# Editing a nanobody against a DUF4286 protein

The target is a DUF4286 domain-containing protein from Bacteroidota.

Target sequence: MLLYNVTFGVDKQIEQEWLLWMRENYIPAMMNTGTFISYKMYKVLTHEEEASVSYSVQCFAPSIEHVLQYLNEFAPKLVEAHRIRFKDQHVAFNTLLEEV

Starting nanobody: QVQLQESGGGLVQAGGSLRLSCAASGRSVSDFIMGWYRQAPGKEREFVATILFNGTTYYADSVKGRFTISRDNAKNTVYLQMNSLKPEDTAVYYCAALDFPPRFSSDSRYPNKFYWGQGTQVTVSS

Predicted starting complex, target first:
């Protein structure tokens, strides 16, 4: 089991709109790729900046092959759609994790 | 940008061995998650092996115990040692470099970009 995590920092003024888009568009599209078996999404509660909020989107994959498939075949289109929709209003950090 | 060139493919009898090389230029192999993929005629490209930044390796179930991926940073080269070859291993083998930057900005279109080599043919006869 591998965890592909993306932490998004988004502008506060778009938080509710961004959450709706994630729930209705991004997350369903991501799960429909068949590369992840589940996800969890968390709001970051510590050291929040005045102008931005952060969210962790944790995607659980059965193997490294599933994560690599997602990154190669599906992620470019989903990431581009998100970028176009929320241009200049976010940053992101991605990490790949294995349970110990 | 990174350019990848595979070599070492060829014809081998079942049970034999081959060692593939992937020479990189432009950037260091240590900057990427390096991997090997293969594609048989009429099939989709499939994962074979990968080596992570910290040296951890993963393999497809079909090659575990027979194939070994390794990296030589000094030669800027990744290898695939293929032992106990089977006719089912016949394919074009591709080296891949996955750029995995931890941060990407709102201007980033493709934060986790794959770079591919041209491929090398491996044919395993019965």
């Amino acid at each position: 089991m591998l965890l592909y995590n993306v932490t998004f920092g988004v502008d506060k003024q778009i938080e509710q709109e961004w959450l709706l888009w994630m729930r209705e568009n991004y997350i369903p599209a991501m799960m429909n790729t068949g590369t992840f078996i589940s996800y969890k999404m968390y709001k970051v509660l510590t050291h929040e900046e005045e102008a931005s909020v952060s969210y962790s989107v944790q995607c659980f994959a059965p193997s490294i092959e599933h994560v690599l498939q997602y990154l190669n075949e599906f992620a470019p289109k989903l990431v581009e759609a998100h970028r176009i929709r929320f241009k200049d209003q976010h940053v992101a950090f991605n990490t790949l994790l294995e349970e110990v | 940008q990174v350019q990848l060139q595979e070599s070492g493919g060829g014809l081998v009898q079942a049970g034999g061995s081959l060692r593939l090389s992937c020479a990189a230029s432009g950037r260091s192999v240590s900057d990427f998650i390096m991997g090997w993929y293969r594609q048989a005629p009429g099939k989709e490209r499939e994962f074979v092996a990968t080596i992570l930044f910290n040296g951890t390796t993963y393999y497809a179930d079909s090659v575990k115990g027979r194939f070994t991926i390794s990296r030589d940073n000094a030669k800027n080269t990744v290898y695939l040692q293929m032992n106990s070859l089977k006719p089912e291993d016949t394919a074009v083998y591709y080296c891949a470099a996955l750029d995995f930057p931890p941060r990407f900005s709102s201007d980033s279109r493709y934060p986790n970009k794959f770079y591919w080599g041209q491929g090398t043919q491996v044919t395993v006869s019965s």

All structures and binding outcomes here are computed, not measured.

## Step 1: L98F, S106E, S108T

In the binder's CDR3 loop, Leu98 grazes target Leu68 and Leu71, and Ser108 grazes Arg83. Ser106 rests on target Asp88 and His90, with a backbone hydrogen bond to the latter. Given these edits, the model expects diminished binding.

Phe98 packs against both leucines and Thr108 makes only light contact, while Glu106 loses the serine's packing and bond. A glutamate near acidic Asp88 may be unwelcome, but no edit is isolated. The starting nanobody remains the working design.

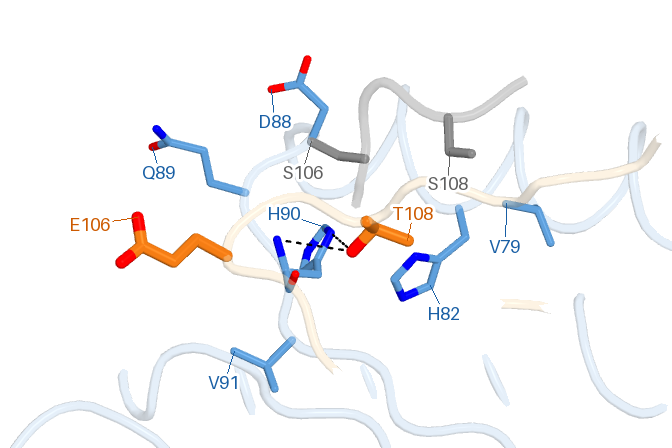
S106E and S108T near target Val79, Asp88 and His90, with the old binder overlaid on the new pose (old side chains gray, new orange, target residues blue). Only one of the repeated predictions is pictured each time, with dashes for its possible hydrogen bonds; some don't hold up in repeat predictions, and the text doesn't count them.

## Step 2: L98V, F100Y, S108Y

Binder Phe100, also in CDR3, lies against target Tyr4, Leu71, Asn94 and Thr95, whereas Leu98 and Ser108 only skim the surface. The predicted binding call is a loss.

Tyr100 keeps Leu71 and hydrogen-bonds to Asn94, but leaves Tyr4 and Thr95. Val98 and Tyr108 make little or no contact, and CDR3 loses backbone bonds to target Ala92 and Asn94. The added hydroxyl at 100 may displace the loop, though the other edits could contribute.

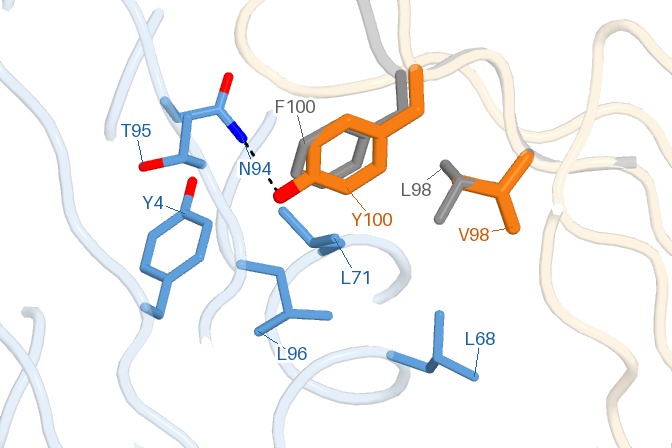
F100Y and L98V beside target Tyr4, Leu68, Leu71 and Asn94.

## Step 3: P101A, S106A, Y110G

Binder Pro101 and Ser106 make backbone bonds to target Asn94 and His90, respectively, and Tyr110 leans on target Pro76. Compared with the working design, this variant's predicted binding is equivalent.

Ala101 keeps its bond, Ala106 shifts to target Arg83 and Lys87, and Gly110 loses contact. None of the old side chains appears essential, but with no gain, the edits are dropped.

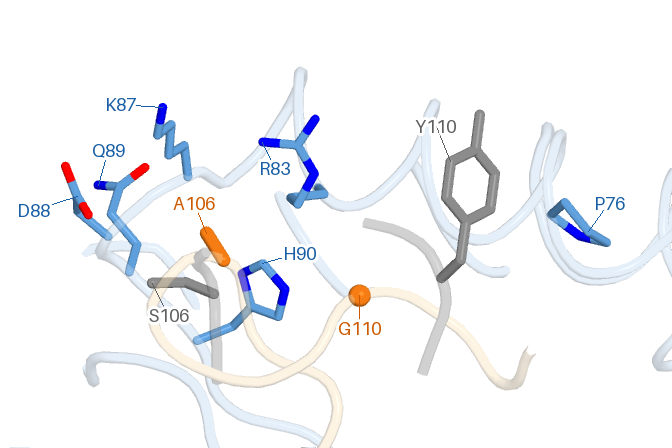
S106A and Y110G with target Pro76, Arg83, Lys87 and His90.

## Step 4: F100Q

This edit replaces the binder ring that meets target Tyr4, Leu71, Asn94 and Thr95 with a polar amide. The result is predicted to be a far poorer binder than the working design.

Gln100 finds no lasting contact. Binder Phe104 and Asn112 also lose their hold on target Asn94. The phenyl ring probably both covers a hydrophobic patch between helix and strands and positions the surrounding loop.

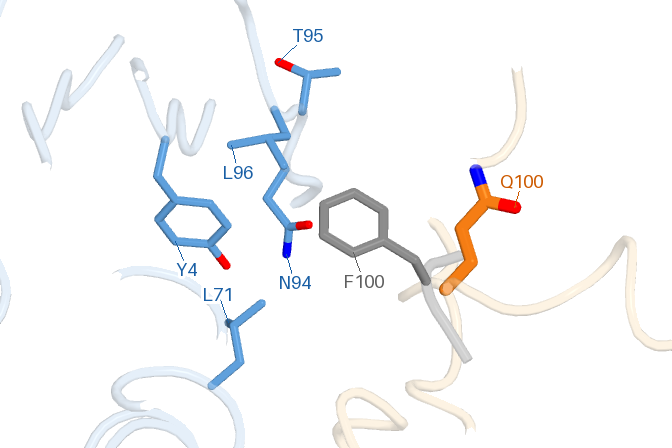
F100Q amid target Tyr4, Leu71, Asn94 and Thr95.

## Step 5: T50F

In the binder's CDR2, Thr50 sits against Ile64 and Leu68 on a target helix. The computed verdict on T50F is that it is inconsequential.

Phe50 packs against Leu68 alone. The larger side chain gains no new partner, which may be why extra hydrophobicity brings no benefit. Thr50 stays.

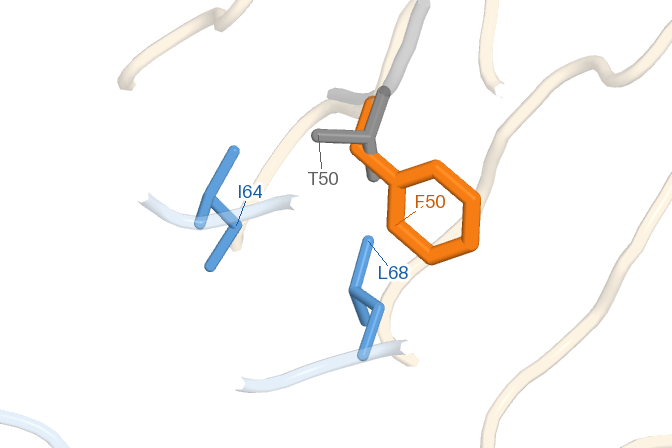
T50F next to target Ile64 and Leu68.

## Step 6: Y58F, F100L, F114E

Binder Tyr58, in CDR2, touches target Ile64 and hydrogen-bonds to Glu98. In CDR3, Phe100 covers the patch around target Tyr4, and Phe114 covers Leu68, Leu71 and Asn72. Given these edits, the model expects greatly diminished binding.

Phe58 gains target Leu2 but cannot make the hydrogen bond. Leu100 retains only Leu71, and Glu114 only Asn72. Lost aromatic packing and a charge beside the target's leucines are plausible causes, though their shares cannot be separated.

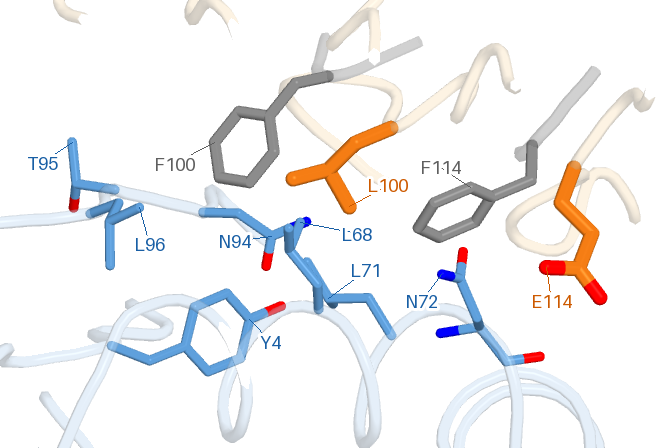
F100L and F114E with target Tyr4, Leu68, Leu71, Asn72 and Asn94.

## Step 7: P101E, Y110F, F114W

Binder Pro101 bonds to target Asn94, Tyr110 meets Pro76, and Phe114 lies across Leu68, Leu71 and Asn72. The predicted binding call is no change.

Glu101 preserves the backbone bond. Phe110 spreads over target Leu71, Ala75, Pro76 and Val79, while Trp114 gives up Leu71. Gains and losses may cancel, and the working design stands.

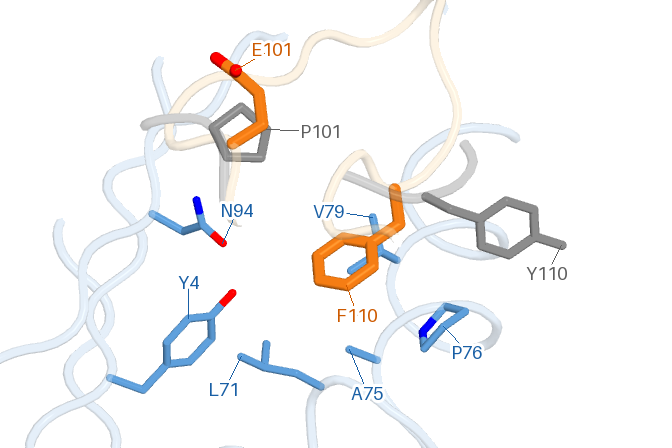
Y110F and P101E near target Leu71, Ala75, Pro76, Val79 and Asn94.

## Step 8: P101S, Y110G

These edits replace binder Pro101, bonded to target Asn94, and remove the Tyr110 ring from target Pro76. Against the working design, the model judges binding equivalent.

Gly110 again has no stable contact, and Ser101 keeps the bond. Position 101 probably accepts such different side chains because it binds through its backbone.

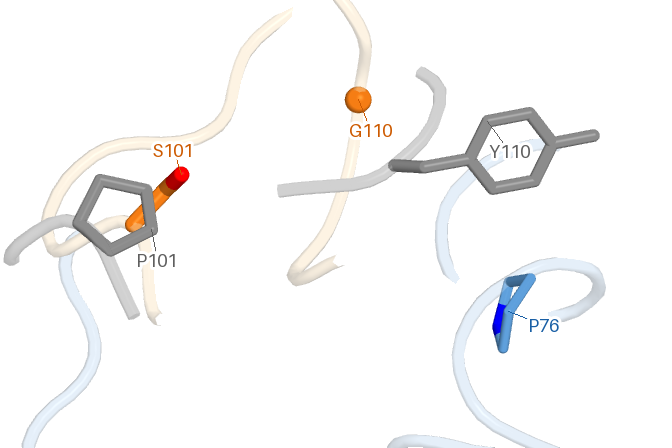
Y110G and P101S with target Pro76.

## Step 9: R103N

Binder Arg103, in CDR3, lies against Phe93 on a target strand. With R103N, predicted binding is on par with the working design.

Asn103 touches Phe93 as well, suggesting that this contact needs neither arginine's length nor its charge.

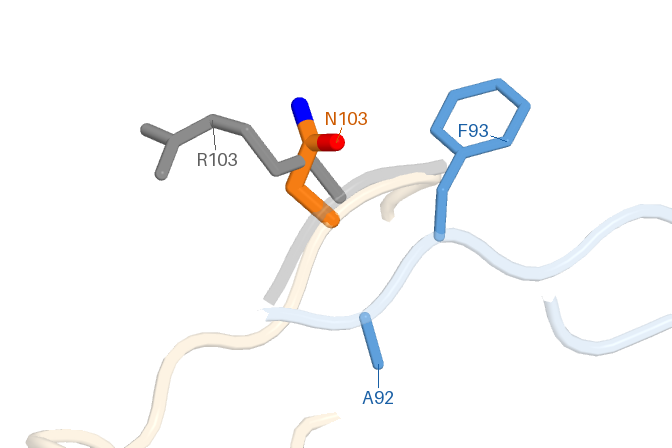
R103N beside target Ala92 and Phe93.

## Step 10: F114V

Here the only edit is to binder Phe114, which spans target Leu68, Leu71 and Asn72. The computed verdict is detrimental.

Val114 reaches only Asn72. Binder Tyr37 gains a hydrogen bond to that residue and Leu98 settles onto target Leu71, apparently without compensating. Valine is hydrophobic but probably too short to cover the leucines.

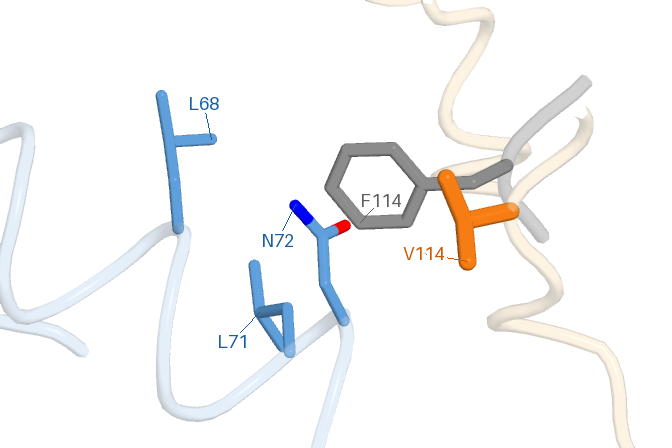
F114V facing target Leu68, Leu71 and Asn72.

## Step 11: L98V

Binder Leu98 just brushes target Leu68 and Leu71. Given L98V alone, the model expects essentially unaltered binding.

Val98 brushes only Leu68, and binder Pro101 and Pro102 lose their backbone bonds to target Asn94 at no evident cost. This points to F100Y, S108Y or the combination as the trouble in step 2.

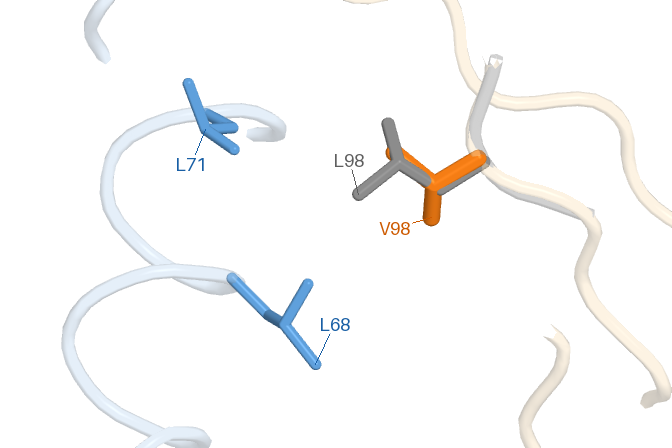
L98V near target Leu68 and Leu71.

## Step 12: R109E

Binder Arg109, in CDR3, makes glancing contact with target Arg83, and this edit reverses its charge. The predicted binding call is a gain, and R109E enters the working design.

Glu109 has no persistent target partner, so direct contacts do not explain the result. Relief of repulsion between the arginines is one possibility.

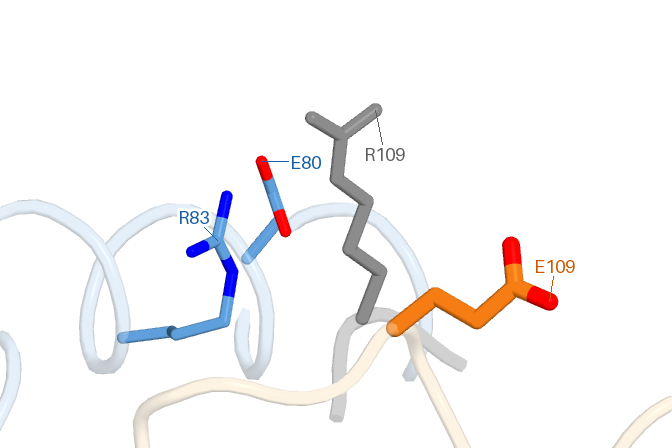
R109E with target Glu80 and Arg83.

## Step 13: P102L, S108H, Y110F

Binder Pro102 pairs backbones with target Asn94, and Ser108 skims Arg83. Tyr110 now bonds to the backbone of target Leu71 and rests on Ala75, Pro76 and Val79. Against the updated working design, modelled binding is equivalent.

Leu102 adds packing on target Phe93 and further bonding to Asn94, Phe110 trades its bond to Leu71 for packing, and His108 stays peripheral. The changes may offset each other, and none is kept.

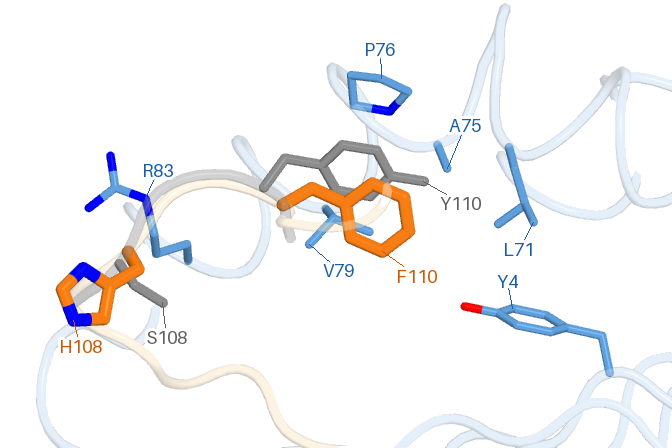
Y110F and S108H along target Leu71, Pro76, Val79 and Arg83.

## Step 14: L52F, P101V, F104Y

Binder Leu52, in CDR2, has no regular target contact. Pro101 bonds to target Asn94, while Phe104 lies on Ala92 and Asn94 and pairs backbones with Ala92. This variant is predicted to be a better binder, and all three edits join the working design.

Phe52 reaches target Ile64 and Leu96. Tyr104 keeps the old contacts and adds Val79, and Val101 retains its bond. Broader hydrophobic coverage is a likely reason, although no single edit can take the credit.

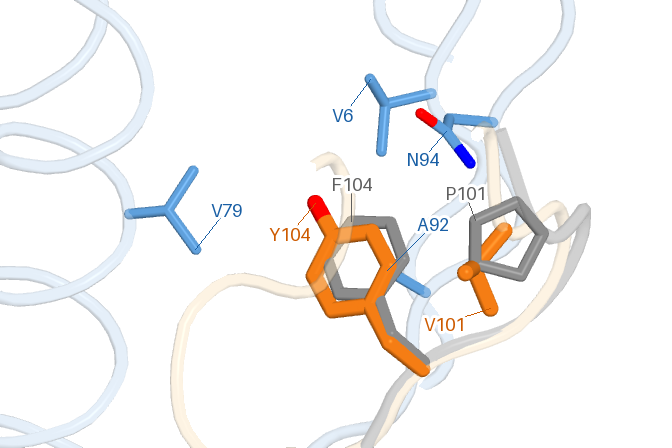
F104Y and P101V by target Val79, Ala92 and Asn94.

## Step 15: F100P, R103K, N112L

Binder Phe100 now touches target Leu71, Asn94 and Thr95. Arg103 meets target Phe93, and Asn112 hydrogen-bonds to Asn94. The computed verdict is strongly detrimental.

Pro100 loses contact, Lys103 moves to target Val91, and Leu112 exchanges its bond for packing on Tyr4 and Leu71. Neighboring binder residues also lose interactions with Asn94. The resemblance to step 4 makes removal of Phe100 the leading suspect.

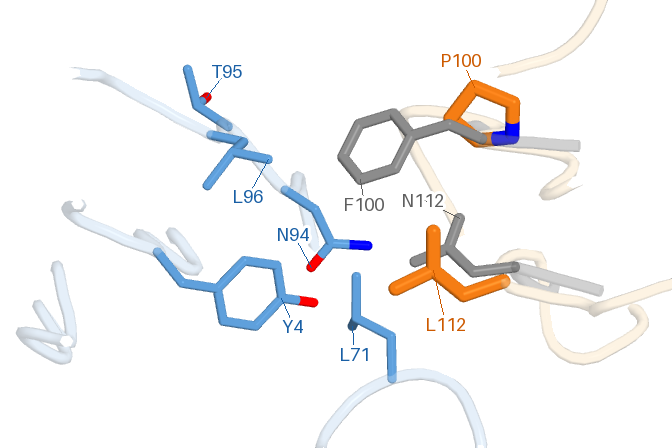
N112L and F100P among target Tyr4, Leu71, Asn94 and Thr95.

## Step 16: S108T, Y110R

Binder Ser108 grazes target Arg83, while Tyr110 bonds to target Leu71 and covers Ala75, Pro76 and Val79. Given these edits, the model expects improved binding, and both are kept.

Thr108 still grazes Arg83, and Arg110 only brushes Pro76. Binder Ser106 gains hydrogen bonds to target Arg83 and Asp88, and Arg103 reaches Val91, but binder Phe100 and Tyr104 lose some packing. The loop may settle more favorably, since the edited residues' own contacts do not explain the gain.

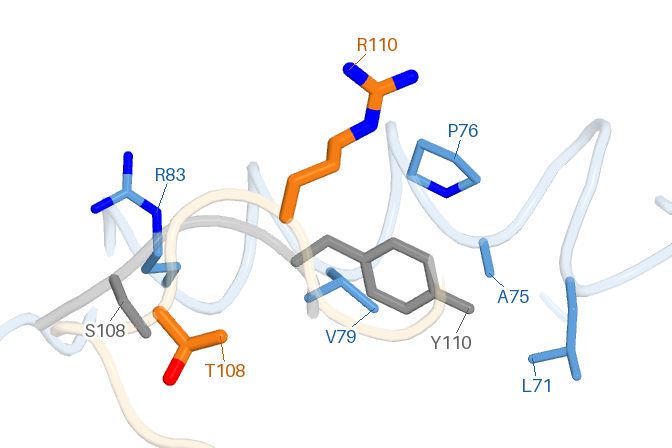
Y110R and S108T near target Leu71, Pro76, Val79 and Arg83.

## What this target wants

The best design carries L52F, P101V, F104Y, S108T, R109E and Y110R, and is predicted to bind far better than the start, with a confidently modelled interface.

Final nanobody: QVQLQESGGGLVQAGGSLRLSCAASGRSVSDFIMGWYRQAPGKEREFVATIFFNGTTYYADSVKGRFTISRDNAKNTVYLQMNSLKPEDTAVYYCAALDFVPRYSSDTERPNKFYWGQGTQVTVSS

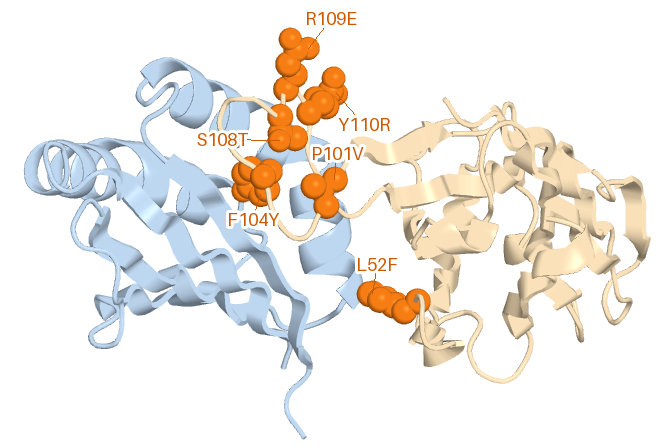
The final complex, with the target pale blue, the binder pale orange and side chains that differ from the start as orange spheres.

The predictions favor aromatic cover for the target's helical face, from Ile64 to Asn72. Binder framework Phe47, CDR2 Phe52 and Tyr58, and CDR3 Phe114 supply it, with Tyr58 also bonding to target Glu98. Threonine is enough at binder position 50.

They also favor a CDR3 laid along target Ala92 to Asn94, held by backbone bonds from binder positions 101, 102 and 104, a ring at 104 and a hydrogen bond from Asn112. Side chains at 101, 103 and 110 can vary widely, and glutamate is preferred to arginine at 109.

The clearest things to avoid are shrinking binder Phe114 and replacing Phe100. Although Phe100 packs only against target Asn94 in the final model, every variant without it is predicted to bind worse.